User: A methionine lies beside a tryptophan at the heart of this site, on a bacterial protein annotated as RNA signal recognition particle. How does this minibinder engage it?

Target: MSEYVDGFVIPVPKENIEKYEEIATKAGEIWKEYGALDYRETLLDDPTSPDLVSFLNLAGAKEGETVAFSWITYESKEHRDSVNEKVMADPRINEMCGVEEVFDCKRMAYGGFETLVHISRNKI

Starting binder: GKLTKEDVIEFFKSFGFFFFMFLDMLLRKARKEGSPAEPVLKEAKKVLRESGNDAAYQYLADHLDEIDLLDLLDAFPAKNPAILEFKDRYRASR

The two are predicted to dock like this:
Amino acid sequence: MSEYVDGFVIPVPKENIEKYEEIATKAGEIWKEYGALDYRETLLDDPTSPDLVSFLNLAGAKEGETVAFSWITYESKEHRDSVNEKVMADPRINEMCGVEEVFDCKRMAYGGFETLVHISRNKI
Amino acid sequence: GKLTKEDVIEFFKSFGFFFFMFLDMLLRKARKEGSPAEPVLKEAKKVLRESGNDAAYQYLADHLDEIDLLDLLDAFPAKNPAILEFKDRYRASR
């Protein structure tokens, strides 16, 4: 079976990055506890190439926003489904969520990806 | 008491920031199990993308009679007090 990836592209208001990081840290610990192989949150640093499509444009980022490019990896699609069920059943998911919107969910891209090629220096 | 539309809204709202993942996960379970809830969950996901969280909560509440969430939620690992309380109230109102 090939590894599976949940991928995210999210426009995040710059004033909300600290809150975003706080939530992502707690969420990442829960995903890891239930068996996710890797949990990564990254922020756009080099946003512009004149010859290529911008992540700012892909994400629909507005003035004052940056882009999170993030992923969670799993052993397989079946493993991803199992981990997600356990995570959503963990009461810390309901406990960590404030009522405040950290980003506009309508402008989030989220999806599952089958690994096509995986090459790394170290086995994990 | 009988499960109200507001109770359904509060249930889904309790997932907050993670509601989209919970909804997506419910849809995947419905597809795998052949649940009759699949069309309603699929439409709720579209409403979420087009109109946001509050509209999706309302849509799910308005279509509760068309979904049998108990079968989907019973297959779910049940440590979550929000899920457990909702299941208890859902059974009581049937």
């Amino acid at each position: 079976m090939s590894e599976y990836v949940d991928g995210f592209v999210i426009p995040v208001p710059k004033e909300n990055i600290e809150k975003y990081e706080e939530i992502a840290t707690k969420a990442g610990e829960i995903w890891k506890e239930y068996g996710a192989l890797d949990y990564r949150e990254t922020l756009l640093d080099d946003p512009t190439s004149p010859d290529l499509v911008s992540f700012l444009n892909l994400a629909g980022a507005k003035e004052g926003e940056t882009v999170a490019f993030s992923w969670i990896t799993y052993e397989s699609k079946e493993h991803r489904d199992s981990v997600n069920e356990k995570v959503m059943a963990d009461p810390r998911i309901n406990e960590m969520c404030g009522v405040e919107e950290v980003f506009d969910c309508k402008r989030m891209a989220y999806g599952g990806f089958e690994t096509l090629v995986h090459i790394s220096r170290n086995k994990i | 008491g009988k499960l109200t539309k507001e109770d359904v809204i509060e249930f889904f709202k309790s997932f907050g920031f993670f509601f989209f993942m919970f909804l997506d996960m419910l849809l995947r379970k419905a597809r795998k199990e052949g649940s009759p809830a699949e069309p309603v969950l699929k439409e709720a996901k579209k409403v979420l993308r087009e109109s946001g969280n509050d509209a999706a909560y309302q849509y799910l509440a308005d279509h509760l009679d068309e979904i049998d969430l108990l079968d989907l939620l019973d297959a779910f690992p049940a440590k979550n007090p929000a899920i457990l309380e909702f299941k208890d109230r859902y059974r009581a109102s049937r």

Model: All structures and binding changes here come from computational predictions, not measurements. The binder's second helix sets Phe18, Met21, Phe22 and Met25 against that methionine, target Met88. Phe18 also reaches target Ile23, Ala27, Trp31, Ile93, Met96 and Cys97. In a later binder loop, Asn80 hydrogen-bonds to target Ala89 and Asn94.

User: Taking this binder as the parent, classify p.Phe17Ile with p.Leu48Phe as affinity-enhancing, affinity-reducing or neutral.

Model: Predicted to be affinity-enhancing, so this variant becomes the parent. Ile17 keeps target Phe103 and trades Ile23 for Cys105. Phe48 rests against target Cys105 and Lys106, where leucine only grazed Lys106. Covering this loop may help, though neither change is tested alone.

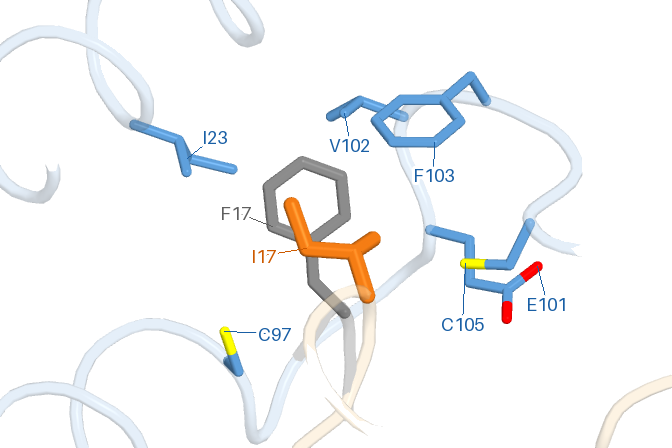
Binder p.Phe17Ile near target Ile23, Phe103 and Cys105, with the old side chain gray, the new one orange and target residues blue. Here and below, any dashes link polar atoms that lie close in one sampled model; the text goes by what most predictions agree on, which may be fewer bonds.

User: Assess whether p.Gly16Ile with p.Arg28Asp damages binding.

Model: It does; predicted binding suffers. Ile16 gains contact with target Met96, Val99 and Glu100, but Asp28 loses arginine's salt bridge to target Asp81. A carboxylate may be unwelcome near that acid, or the binder loop may need glycine's flexibility.

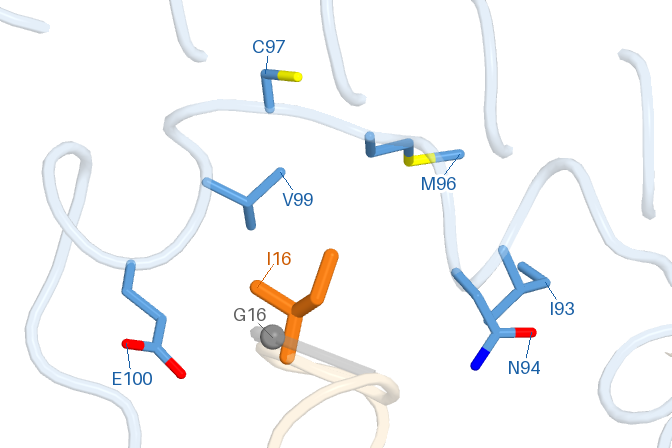
Binder p.Gly16Ile near target Met96, Val99 and Glu100.

User: Does p.Asn53Pro with p.Phe76Met compromise binding relative to the parent?

Model: No, it's a predicted improvement, and both changes carry forward. Residue 53 stays peripheral. In the parent, Phe76 touches only target Ala89, while Met76 also reaches Glu85 and Met88, so a flexible chain may fit this helix better.

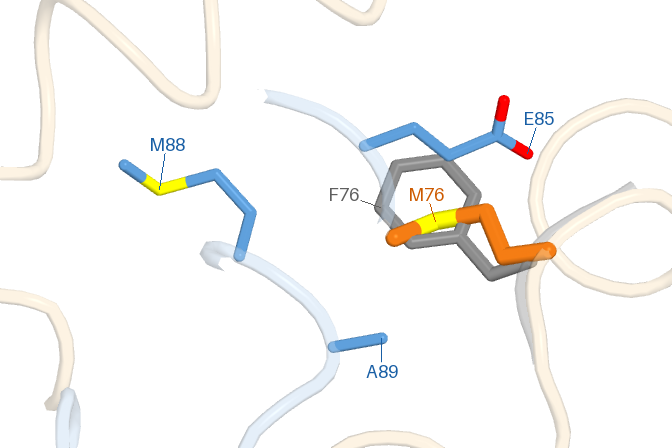
Binder p.Phe76Met near target Glu85, Met88 and Ala89.

User: Is the combination of p.Phe15Leu, p.Met76Gln, p.Pro77Ser and p.Lys79Arg predicted to improve on the parent?

Model: No, it's a predicted step backward. Leu15 loosens from target Asn94, Gln76 and Ser77 only skim the helix bearing target Ala89, and Arg79 loses lysine's hydrogen bond to target Tyr34. Any of these losses could contribute.

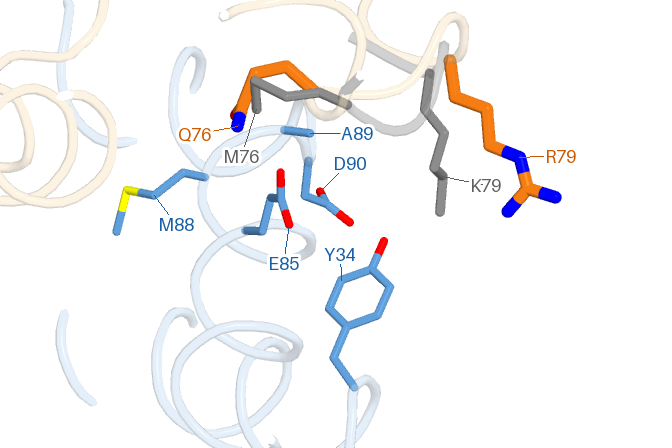
Binder p.Met76Gln and p.Lys79Arg near target Tyr34, Met88 and Ala89.

User: How would you classify p.Phe22Asp with p.Arg49Gln?

Model: Strongly affinity-reducing, by prediction. Phe22 lies against target Met88, which Asp22 hardly reaches, while residue 49 brushes target Lys106 either way. Putting a charge beside the nonpolar core is the likelier cause.

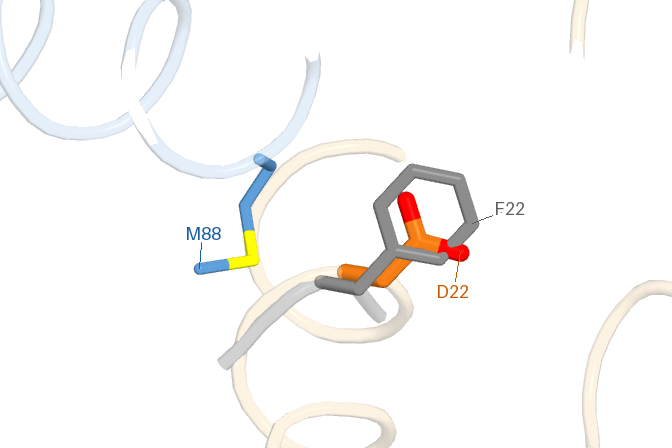
Binder p.Phe22Asp near target Met88.

User: Does p.Lys29Gln damage binding?

Model: It doesn't; predicted binding is stable, and the parent stays. Gln29 gives up lysine's salt bridge to target Glu85 and finds no steady partner. That pair seems dispensable, perhaps because water competes for both charges.

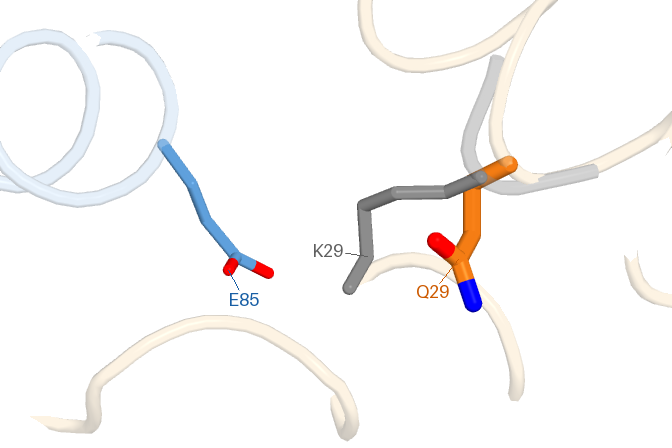
Binder p.Lys29Gln near target Glu85.

User: Is binding compromised by p.Ile17Trp with p.Asp24Met?

Model: Yes, the prediction is worse. Trp17 keeps target Phe103 and adds Tyr20, Ile23 and Val102, but leaves Cys105. Met24 loses aspartate's contact with target Tyr110. The larger ring's extra reach brings no net gain in this pairing.

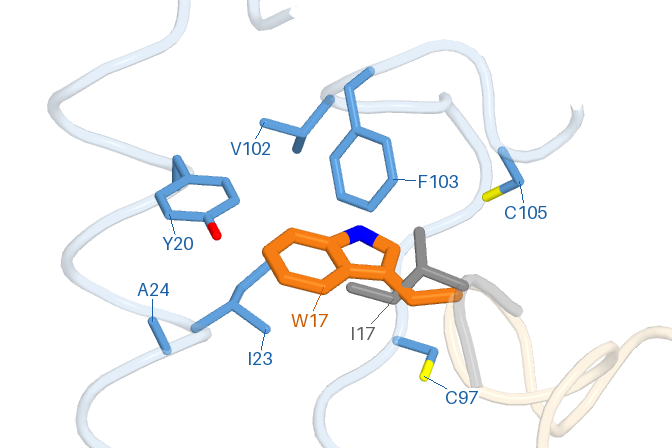
Binder p.Ile17Trp near target Tyr20, Ile23, Val102 and Phe103.

User: Is p.Gly16Tyr with p.Pro53Tyr an improvement?

Model: No, it's expected to bind less well. Tyr53 gains target Cys105, while Tyr16 merely grazes target Asn94 and Gly98. The contacts don't explain the decline, though losing glycine or proline could alter the binder's backbone preferences.

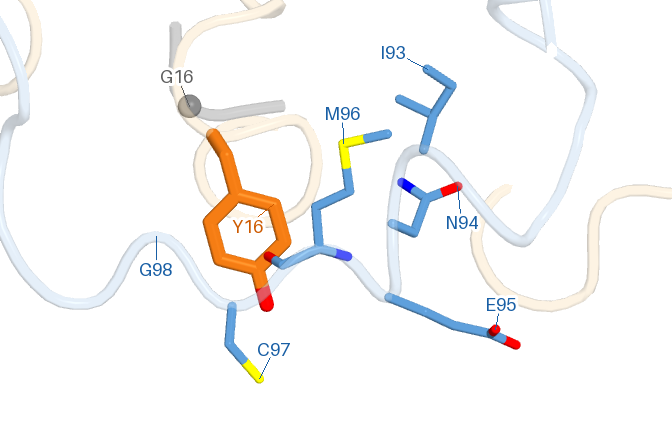
Binder p.Gly16Tyr near target Asn94, Cys97 and Gly98.

User: Classify p.Phe15Asn.

Model: Affinity-reducing in the model. Phe15 lies against target Asn94, whereas Asn15 makes only glancing contact there and at Cys97. This lone change suggests that a broad ring serves better than a small amide, even against a polar partner.

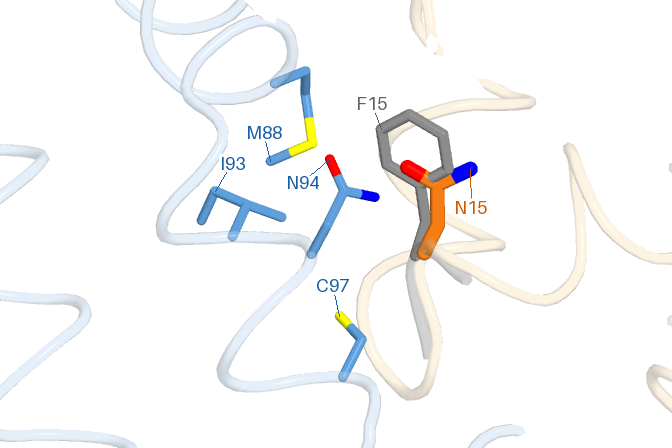
Binder p.Phe15Asn near target Asn94 and Cys97.

User: Assess whether p.Ile9Val, p.Met25Val, p.Lys45Leu and p.Ser51Glu together damage binding.

Model: They don't; predicted binding improves, and all four enter the parent. Val25 retains target Glu85 and Met88 and adds Asn84, and binder Asp24 gains a salt bridge to target Arg80. Residues 9 and 45 have no steady target contact, and 51 still only brushes target Lys106. Compact valine may seat the helix better, but its share isn't isolated.

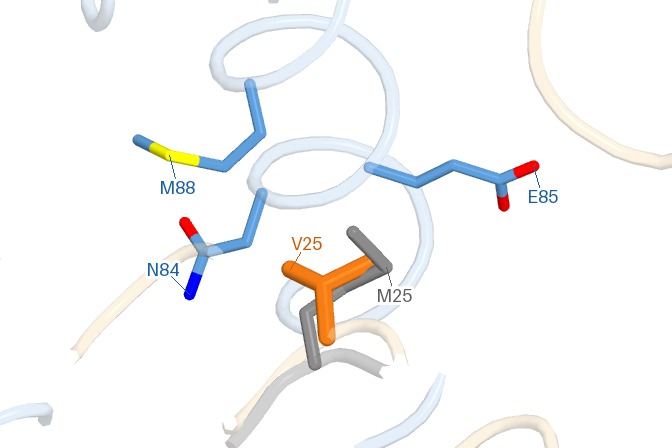
Binder p.Met25Val near target Asn84, Glu85 and Met88.

User: Does p.Gly16Phe with p.Met76Val compromise binding?

Model: Yes, severely, according to the prediction. Phe16 gains target Cys97 and Glu100, but the shorter Val76 loses target Met88 and scarcely reaches Ala89. Every bulky replacement for Gly16 so far has fared worse, though always alongside another change.

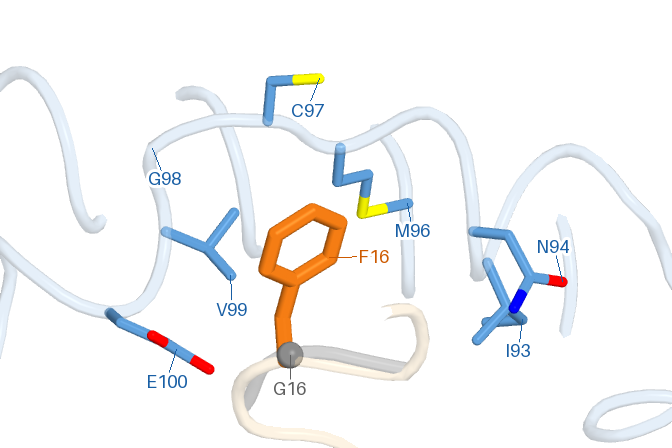
Binder p.Gly16Phe near target Cys97 and Glu100.

User: Do p.Phe18Val, p.Phe22Trp, p.Asp24Met and p.Ala82Asn together improve on the parent?

Model: No, they're a large predicted step backward. No reliable binding arrangement emerges, so the new contacts are unknown. Valine probably underfills Phe18's pocket, but the variant also enlarges a side chain against target Met88 and removes the charge paired with target Arg80.

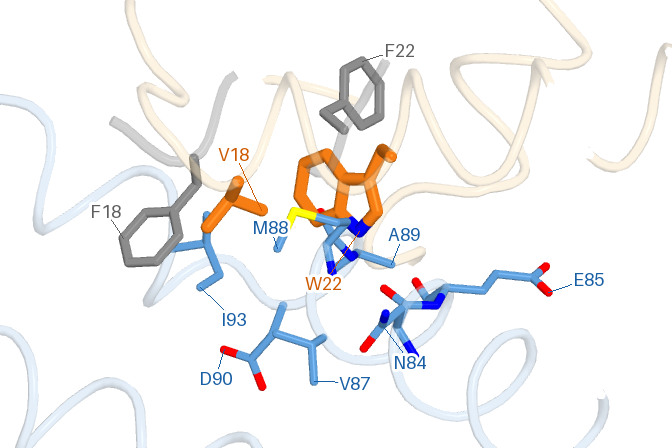
Binder p.Phe18Val and p.Phe22Trp, laid onto the parent's pose, near target Met88 and Ile93.

User: Classify the variant with p.Phe15Met, p.Phe18Trp, p.Val25Ala and p.Asn80Arg.

Model: Predicted to be strongly affinity-reducing, again with no dependable placement on the target. Tryptophan may overfill Phe18's pocket, but the parent's contacts with target Asn94, Met88 and Ala89 are also at stake, so no single change can be blamed.

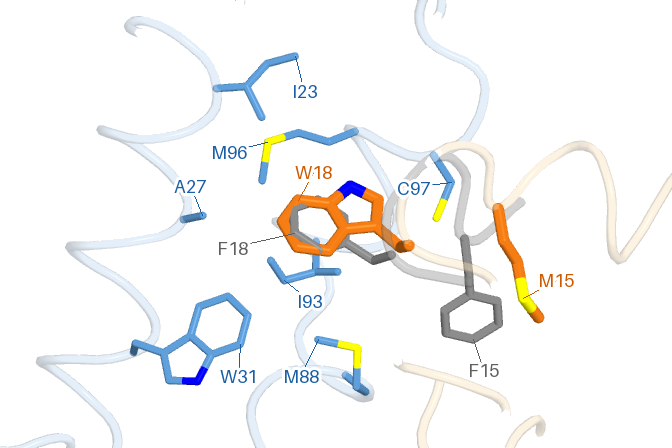
Binder p.Phe18Trp and p.Phe15Met near target Trp31, Met88 and Ile93.

User: Does p.Arg28Ile damage binding?

Model: It doesn't; modelled binding improves, making this the parent. Arg28 forms a salt bridge with target Asp81 but sits near the positive Lys77 and Arg80. Ile28 simply rests against Asp81. Relief from repulsion seems to outweigh the lost bridge, and a neutral side chain also avoids the conflict aspartate could have with Asp81.

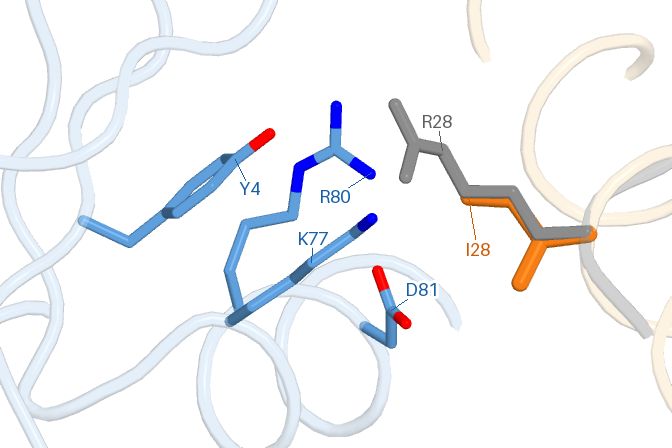
Binder p.Arg28Ile near target Lys77, Arg80 and Asp81.

User: Does p.Phe15Gly with p.Val25Thr compromise binding?

Model: Yes, the predicted loss is large. Gly15 has no ring to cover target Asn94. Thr25 keeps target Glu85 but loses Asn84 and Met88. Threonine resembles valine in shape, so its hydroxyl may suit this spot poorly, though glycine could also destabilize the binder's first helix.

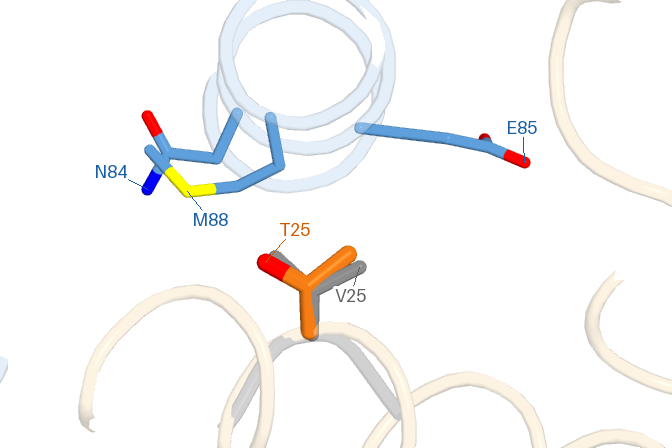
Binder p.Val25Thr near target Asn84, Glu85 and Met88.

User: Is p.Asn80Thr an improvement?

Model: No, it's predicted to be far worse. Asn80 makes a backbone-to-backbone hydrogen bond with target Ala89 and another hydrogen bond to Asn94. Thr80 loses both and leans on target Pro91. Binder Met76 also leaves target Met88, and binder Lys79 loses target Tyr34, suggesting that asparagine positions the whole loop.

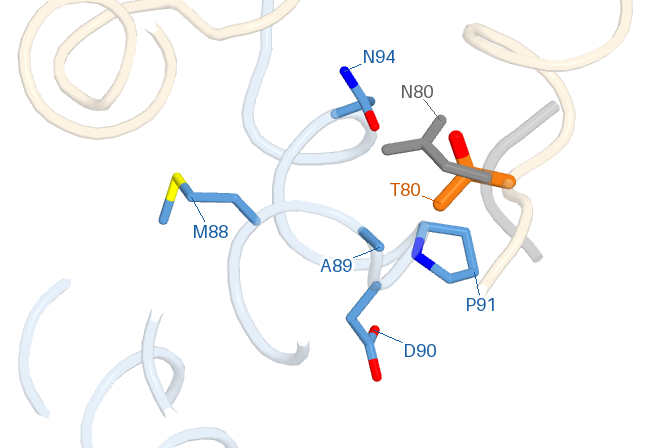
Binder p.Asn80Thr near target Ala89, Pro91 and Asn94.

User: Which design comes out best?

Model: The parent that took up p.Arg28Ile. It also carries p.Ile9Val, p.Phe17Ile, p.Met25Val, p.Lys45Leu, p.Leu48Phe, p.Ser51Glu, p.Asn53Pro and p.Phe76Met. It is predicted to bind far better than the starting design, with a confidently modelled interface.

Final binder: GKLTKEDVVEFFKSFGIFFFMFLDVLLIKARKEGSPAEPVLKEALKVFREEGPDAAYQYLADHLDEIDLLDLLDAMPAKNPAILEFKDRYRASR

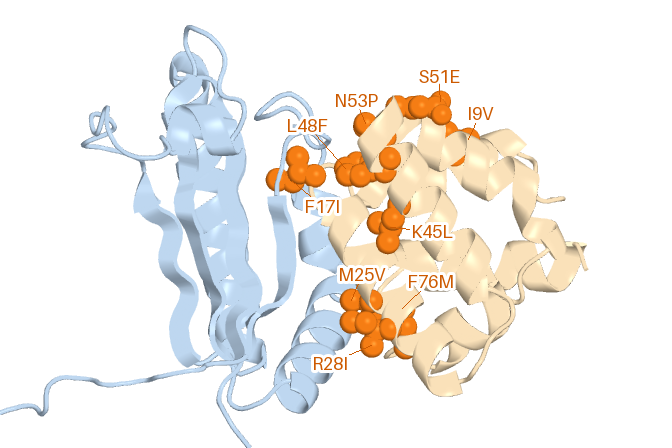
The final complex, with the target pale blue, the binder pale orange and side chains that differ from the start as orange spheres.

User: What does this target want from a binder?

Model: The predictions favor nonpolar cover around target Met88 and Trp31, supplied by binder Phe18, Met21, Phe22, Val25 and Met76. The clearest single-change evidence supports Asn80 bonding to target Ala89 and Asn94, Phe15 over Asn94, and uncharged Ile28 beside the mixed charges around target Asp81. Ile17 and Phe48 appear to suit the target's Phe103 and Cys105 loop, while binder Lys29's salt bridge seems optional.

Mostly from combined changes, the predictions argue against bulk at binder position 16, resizing Phe18, removing Asp24's charge, and polar or shorter replacements at 22, 25 and 76. They favor a fitted core and a hydrogen-bonded loop over simply adding larger side chains.